Refining a minibinder against a PadR-like transcriptional regulator

The starting design is an 85-residue helical minibinder that rests its second and third helices against a bacterial transcriptional regulator of the PadR-like family.

Target sequence: MATKALIAASTKPMVLSILSYGENYGYNIIQEVERMSGGELQWTDAMLYPVLKRMEKEKLISSRWVKTESGRKRKYYKITDTGRAKLTEEKTQWLNVNTIFESLWGNQDRLSLTEIQIPIQ

Starting binder sequence: HESEEEKKERLARLFEEISEKFLKEFKEEVEKVDSPEAVRELLARGYERMSEVNRELGPEYEDDFAEVTDKASDLADKKLEELEQ

Predicted complex (target, then binder):
């Protein structure tokens, strides 16, 4: 299970990533994050909606209300150009950190292990 | 007895009534706080309270949850701006 600090740091880039594939709404975003994380990230509306409101204030996303067939309305979110620029920045930062950890915890020469002939066959 | 559509209309009215009461109380409470940290804590508690209401009434009221909590967040933002002076 991820810590509160890691969840907080990753929420914005996860939301931007989901919205980069198209408009979405809060309930579906929660379900998609749960599905993609194999159940490890069970976001709640009380956690997600403050983040969405802040991201909208920062102009990283925009929203609109859409009236459904039942007469109810649904709030859809869309990534902005500013949000896409921020997503690119976030991707670079996270990948750079990942590269550092991969160097520290192991190396990409694990393919060389096939030359050592691991005996458990 | 009660049709599925009649139940949905009843629950929608109940949510609206709870939301109006929540927003009135929230506005009164936010005016009494005197620090940005207290405003943010009050708002976080508001999201949690309305989240519990949403769960009790059903997941289909998620968009009504967004509407009411957006209004609370706007009230909190106004108070935060006043405190930044």

Binder Tyr47 and Phe65 cover a helical patch formed by target Asp45, Ala46, Tyr49 and Pro50, while acidic side chains along helix 3 pair with the target's lysines and arginines. All structures and binding outcomes here are predicted rather than measured. Each candidate is made from, and compared with, the best design so far, called the baseline.

The first candidate has tryptophan in place of Phe65, a helix 3 residue lying against target Asp45 and Tyr49. Predicted binding deteriorates versus the baseline. The tryptophan finds no stable contact, and although binder Met50 moves against both residues, binder Ser51 loses its hydrogen bond to Asp45. The larger ring probably does not fit.

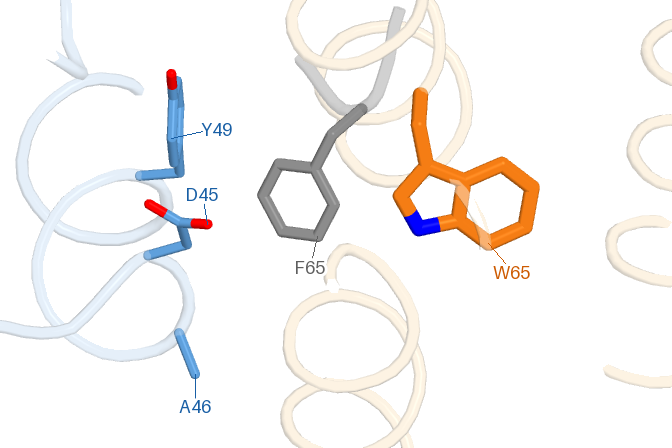
Tryptophan (orange) in place of Phe65 (gray), with target Asp45, Ala46 and Tyr49 in blue. Only one of the repeated predictions is pictured each time, with dashes for its possible hydrogen bonds; the text counts only contacts that most of the models share.

Histidine in place of Glu62 alters a helix 3 residue that touches target Tyr27 and Tyr49, near the like charge of Asp45. Modelled binding is probably indistinguishable from the baseline, which is kept. Histidine rests against Tyr27 and Asp45, so relief of repulsion may be offset by the lost Tyr49 contact.

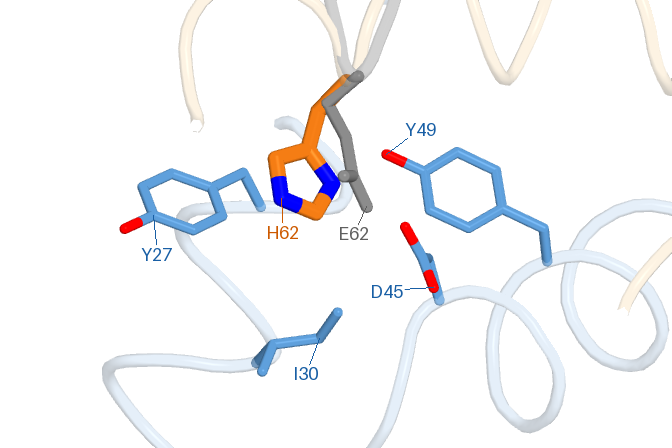
Histidine in place of Glu62, with target Tyr27, Asp45 and Tyr49.

Alanine in place of Tyr47 removes the helix 2 ring that covers target Ala46, Tyr49 and Pro50. Against the baseline, the prediction is far worse. The binder can no longer be placed reliably, suggesting that this ring anchors the interface.

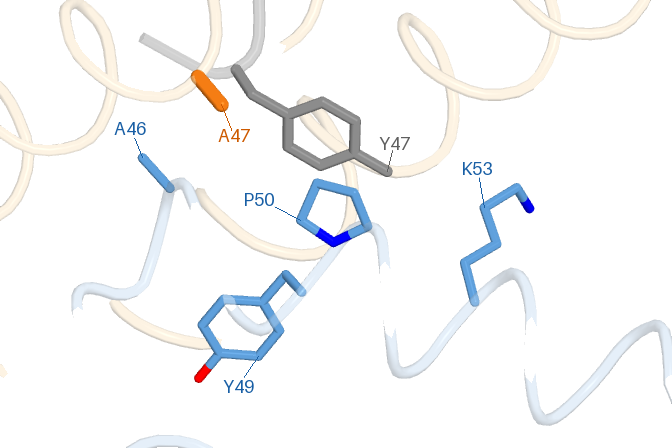
Alanine in place of Tyr47, with target Ala46, Tyr49 and Pro50.

Glutamine in place of Glu62 neutralizes the side chain beside target Tyr27, Tyr49 and Asp45. This is likely an improvement in predicted binding, and the candidate becomes the baseline. Glutamine lies against Tyr27 and hydrogen-bonds to it, though binder Glu60 loses a backbone hydrogen bond to target Arg72. The amide probably removes the repulsion from Asp45 while preserving glutamate's shape, which histidine does not.

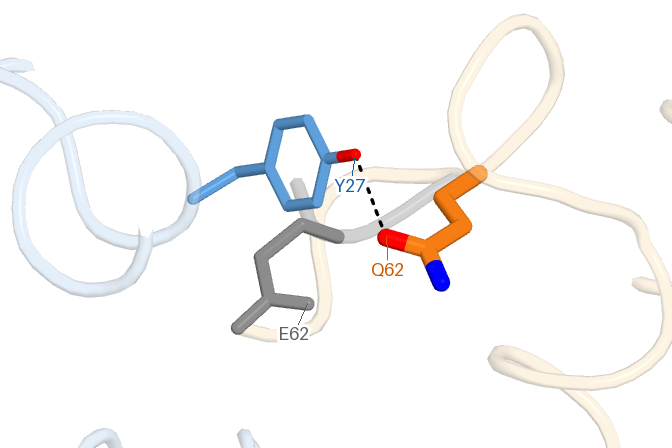
Glutamine in place of Glu62 beside target Tyr27, with the old binder laid onto the new pose.

Alanine in place of Asp64 trims a helix 3 residue that, in this baseline, touches target Arg74 and hydrogen-bonds to Tyr49 and the backbone of Lys75. The replacement is predicted to make a poorer binder. Alanine keeps no lasting contact, and the missing hydrogen bonds plausibly account for the loss.

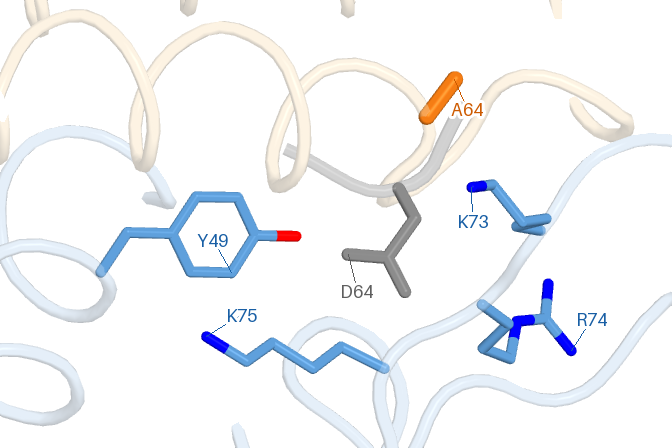
Alanine in place of Asp64, with target Tyr49, Arg74 and Lys75.

Tyrosine in place of Lys8 changes a helix 1 position with no regular partner on the target. Computed affinity is diminished. The tyrosine reaches target Arg72, lying against it and forming a hydrogen bond, so the contacts do not explain the decline.

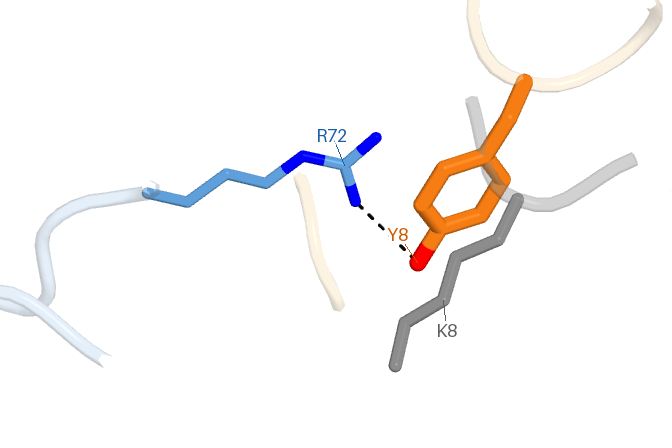
Tyrosine in place of Lys8, with target Arg72.

The next candidate has valine in place of Glu9, in helix 1, and methionine in place of Tyr61, in the loop before helix 3. The old residues graze target Ser70 and Arg72, respectively. Predicted binding weakens versus the baseline. Valine makes no persistent contact, and methionine only brushes Arg72. These small differences offer no clear cause, and neither replacement can be blamed alone.

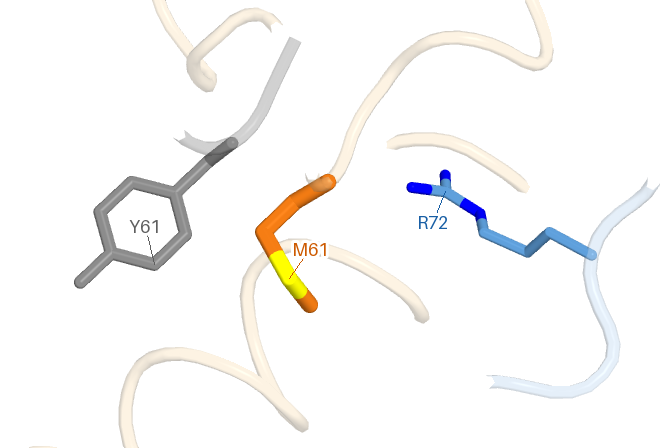
Methionine in place of Tyr61, with target Arg72.

Tryptophan in place of Gln62 exchanges the amide bonded to target Tyr27 for a large aromatic ring. The modelled complex is probably far looser than the baseline. Tryptophan spreads across target Gly26, Tyr27, Ile30, Asp45, Leu48 and Tyr49, but farther along helix 3, binder Ser73 and Asp74 both lose hold of target Lys53. The bulky ring may lever the helix out of position, at a cost its many contacts cannot repay.

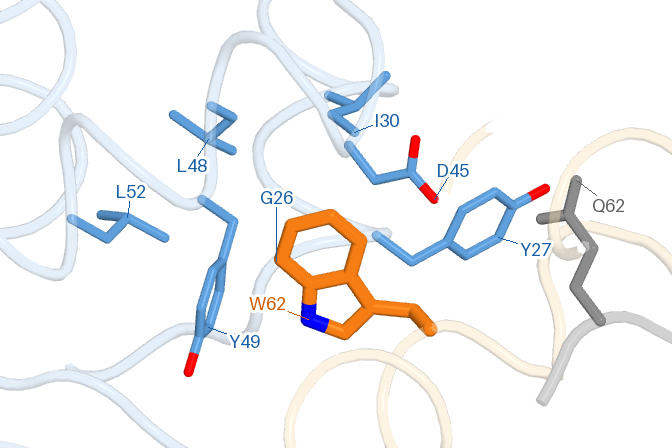
Tryptophan in place of Gln62 among target Tyr27, Ile30, Asp45, Leu48 and Tyr49, with the old binder laid onto the new pose.

Valine in place of Thr69 swaps a hydroxyl for a methyl group at a helix 3 position that skims target Tyr49. The prediction comes out worse than the baseline. Valine sits against target Tyr49 and Lys53, and binder Phe65 gains contact with target Ala46. These added contacts leave the result unexplained.

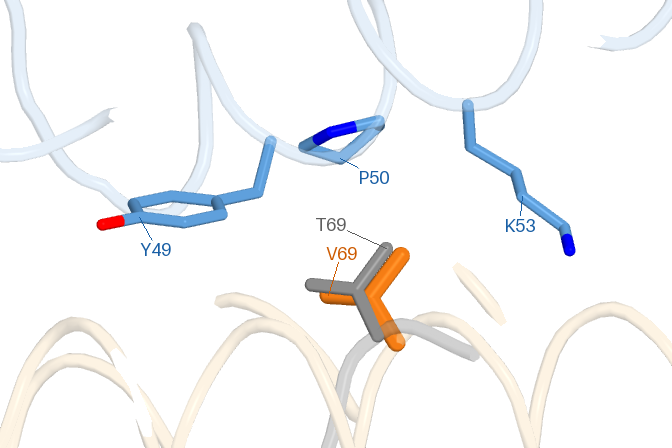
Valine in place of Thr69, with target Tyr49, Pro50 and Lys53.

Another candidate combines phenylalanine in place of Pro59, a loop residue lightly touching target Tyr27, with glutamate in place of Thr69, at the edge of target Tyr49. The pair is likely a large setback for predicted binding. Phenylalanine finds no partner, while glutamate leans on Tyr49. Losing proline may loosen the loop, or the new charge may be poorly accommodated, but the two effects cannot be separated.

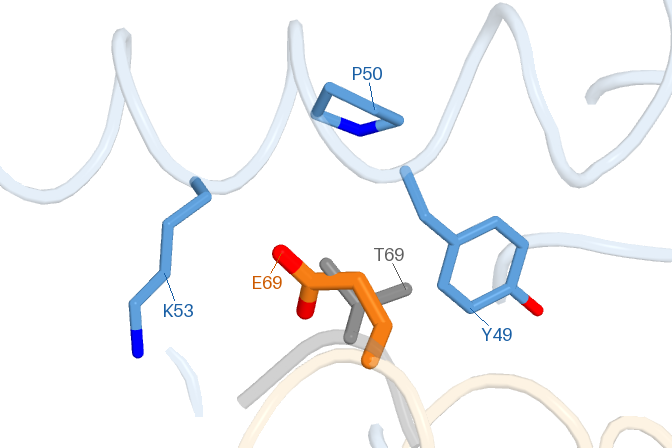
Glutamate in place of Thr69, with target Tyr49, Pro50 and Lys53.

Leucine in place of Arg55 comes together with tryptophan in place of Phe65. Arg55, in helix 2, has no settled target contact, whereas Phe65 covers target Asp45 and Tyr49. Relative to the baseline, the candidate is expected to be a much poorer binder. Neither new side chain engages the target consistently, and binder Ser51 again loses its hydrogen bond to Asp45. Tryptophan alone was unfavorable earlier and probably contributes, but the share due to leucine is unknown.

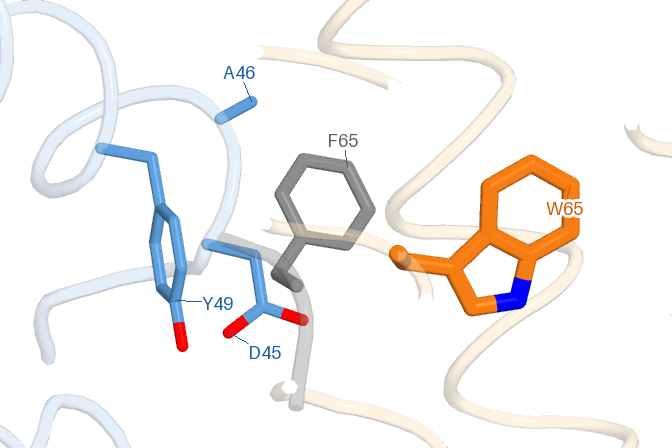
Tryptophan in place of Phe65, with target Asp45, Ala46 and Tyr49.

Tryptophan in place of Glu48 enlarges a helix 2 residue that just reaches target Ala46. Modelled affinity falls below the baseline. The ring settles against Ala46, and binder Gln62 gains a hydrogen bond to target Tyr49. Nothing in these contacts accounts for the drop.

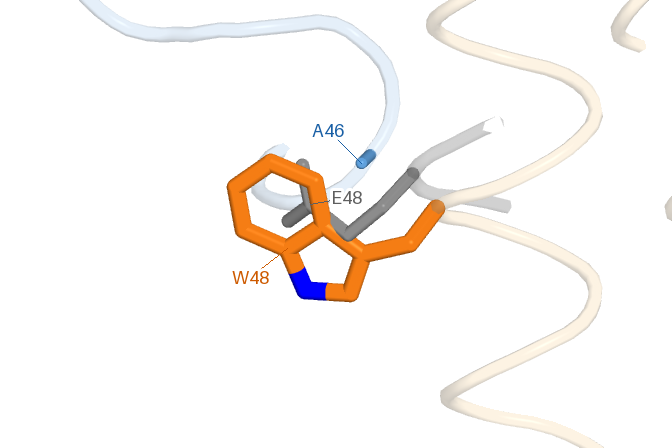
Tryptophan in place of Glu48, with target Ala46.

The next candidate carries arginine in place of Asn54 and alanine in place of Ser73. Asn54, in helix 2, hydrogen-bonds to target Asp45, and Ser73, in helix 3, touches target Lys53. Predicted binding improves, and both replacements join Gln62 in the baseline. Arginine forms a salt bridge with Asp45, while alanine keeps the Lys53 contact. Charge pairing and alanine's preference for helices are both plausible reasons, though neither replacement is tested alone.

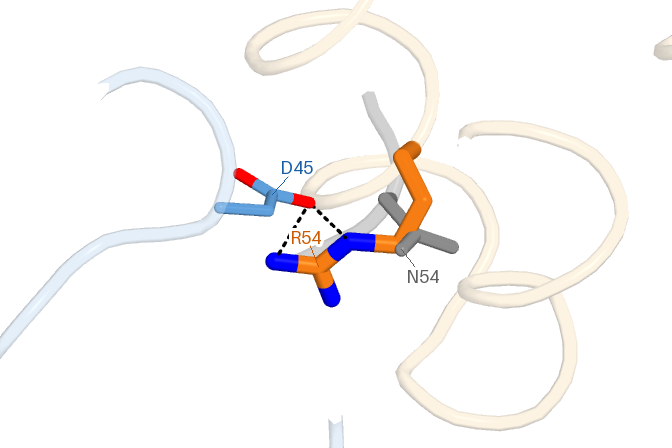
Arginine in place of Asn54, with target Asp45.

Tyrosine in place of Phe65 adds a hydroxyl to the ring over target Asp45 and Tyr49. Computed binding is probably much looser than the baseline. The ring keeps both partners, but binder Ser51 slips off target Ala46 and binder Ala66 off Tyr49. Taken with the tryptophan candidates, this suggests a snug site with little room for anything larger or more polar than phenylalanine.

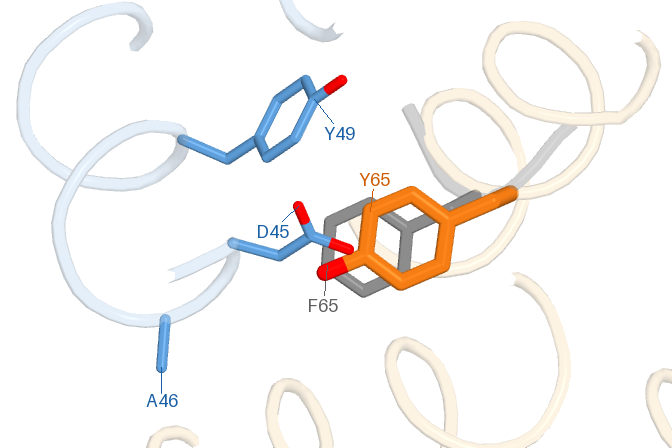
Tyrosine in place of Phe65, with target Asp45, Ala46 and Tyr49.

Asparagine in place of Glu60 changes a loop residue whose backbone, in this baseline, hydrogen-bonds to target Arg72. The prediction is about equivalent, and the baseline stands. That bond disappears and the binder shifts, with its Ser51 now bonding to the backbone of target Asp45 and Ala46 instead of the Asp45 side chain. Gains and losses appear to cancel.

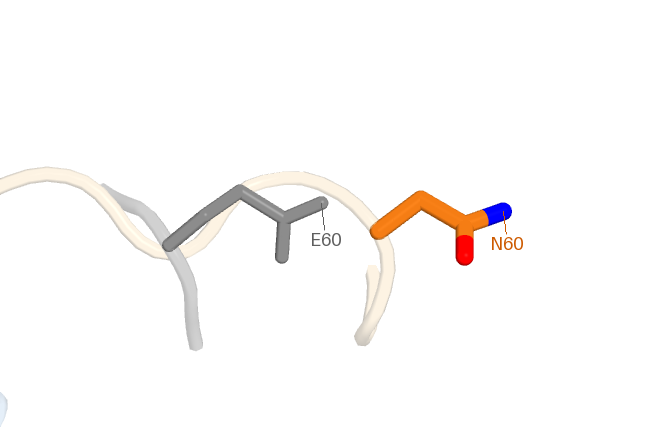
Asparagine in place of Glu60, with the old binder laid onto the new pose and no target residue near enough to draw.

Tyrosine in place of Asp77 puts a ring where helix 3 has a salt bridge to target Lys57. This is likely a gain in modelled binding, and it is carried forward. The tyrosine lies against target Lys53 and Lys57. Binder Asp70 gains a salt bridge to Lys53, though it also nears the like charge of target Glu56, and binder Asp63 loses contact with target Lys73 and Lys75. Lysine has a long hydrocarbon stem, and covering those stems may be worth more than the original charge pair.

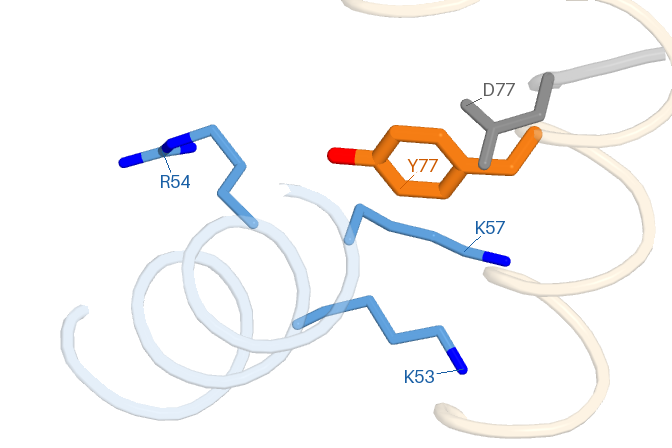
Tyrosine in place of Asp77, with target Lys53, Arg54 and Lys57.

Lysine in place of Tyr47 substitutes a flexible, charged chain for the ring on target Tyr49 and Pro50. The replacement is predicted to make a far poorer binder. As with alanine, no dependable binding arrangement emerges, which points again to a need for a broad ring over this patch.

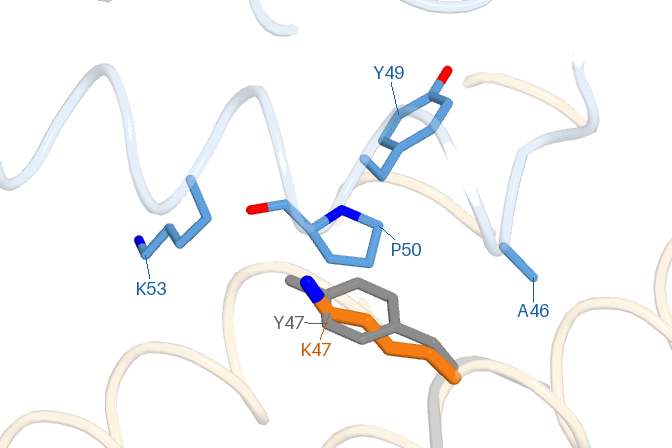
Lysine in place of Tyr47 near target Ala46, Tyr49 and Pro50, with the candidate laid onto the earlier design's pose.

Glutamate in place of Asp63 lengthens a helix 3 side chain that forms a salt bridge with target Arg74. Predicted affinity is roughly retained, and the baseline keeps its aspartate. Glutamate preserves the bridge and also touches target Arg72 and Lys73, so either length of acid seems to serve.

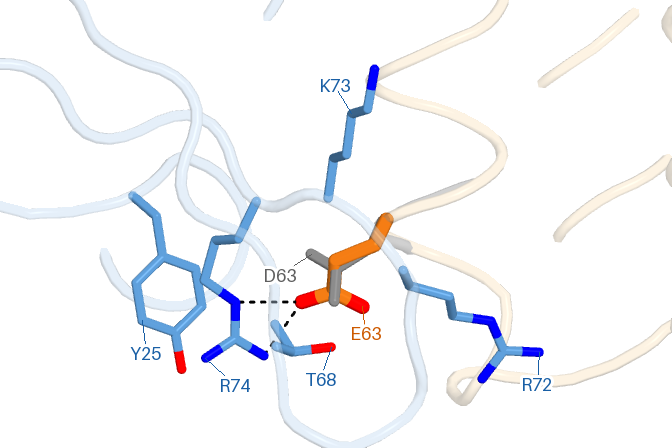
Glutamate in place of Asp63, with target Arg72, Lys73 and Arg74.

The best design overall has arginine in place of Asn54, glutamine in place of Glu62, alanine in place of Ser73 and tyrosine in place of Asp77. It is predicted to bind far better than the starting design, and its interface is modelled with confidence.

Final binder sequence: HESEEEKKERLARLFEEISEKFLKEFKEEVEKVDSPEAVRELLARGYERMSEVRRELGPEYQDDFAEVTDKAADLAYKKLEELEQ

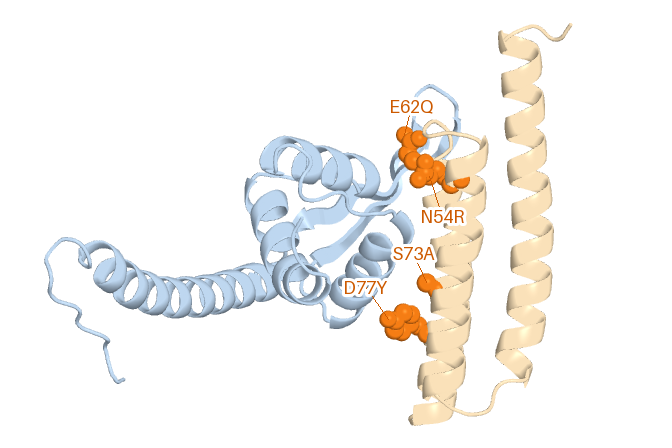
The final complex, with the target pale blue, the binder pale orange and the side chains that differ from the start as orange spheres.

For this target, the predictions favor an aromatic center, with binder Tyr47 over target Tyr49 and Pro50, and binder Phe65 against target Asp45 and Tyr49. Around Asp45, they favor a neutral amide at binder position 62 and an arginine at 54, the latter tested only alongside alanine at 73. Acids at binder positions 63, 64, 67, 70 and 74 complement target Lys53 and the basic strand from Arg72 to Lys75, while position 77 does better with a tyrosine lying across target Lys53 and Lys57.

The predictions disfavor removing the ring at binder position 47, enlarging the one at 65, trimming Asp64 to alanine or putting tryptophan at 62. They also discourage tyrosine at 8, tryptophan at 48 and valine at 69, each of which adds contact with the target yet lowers expected affinity.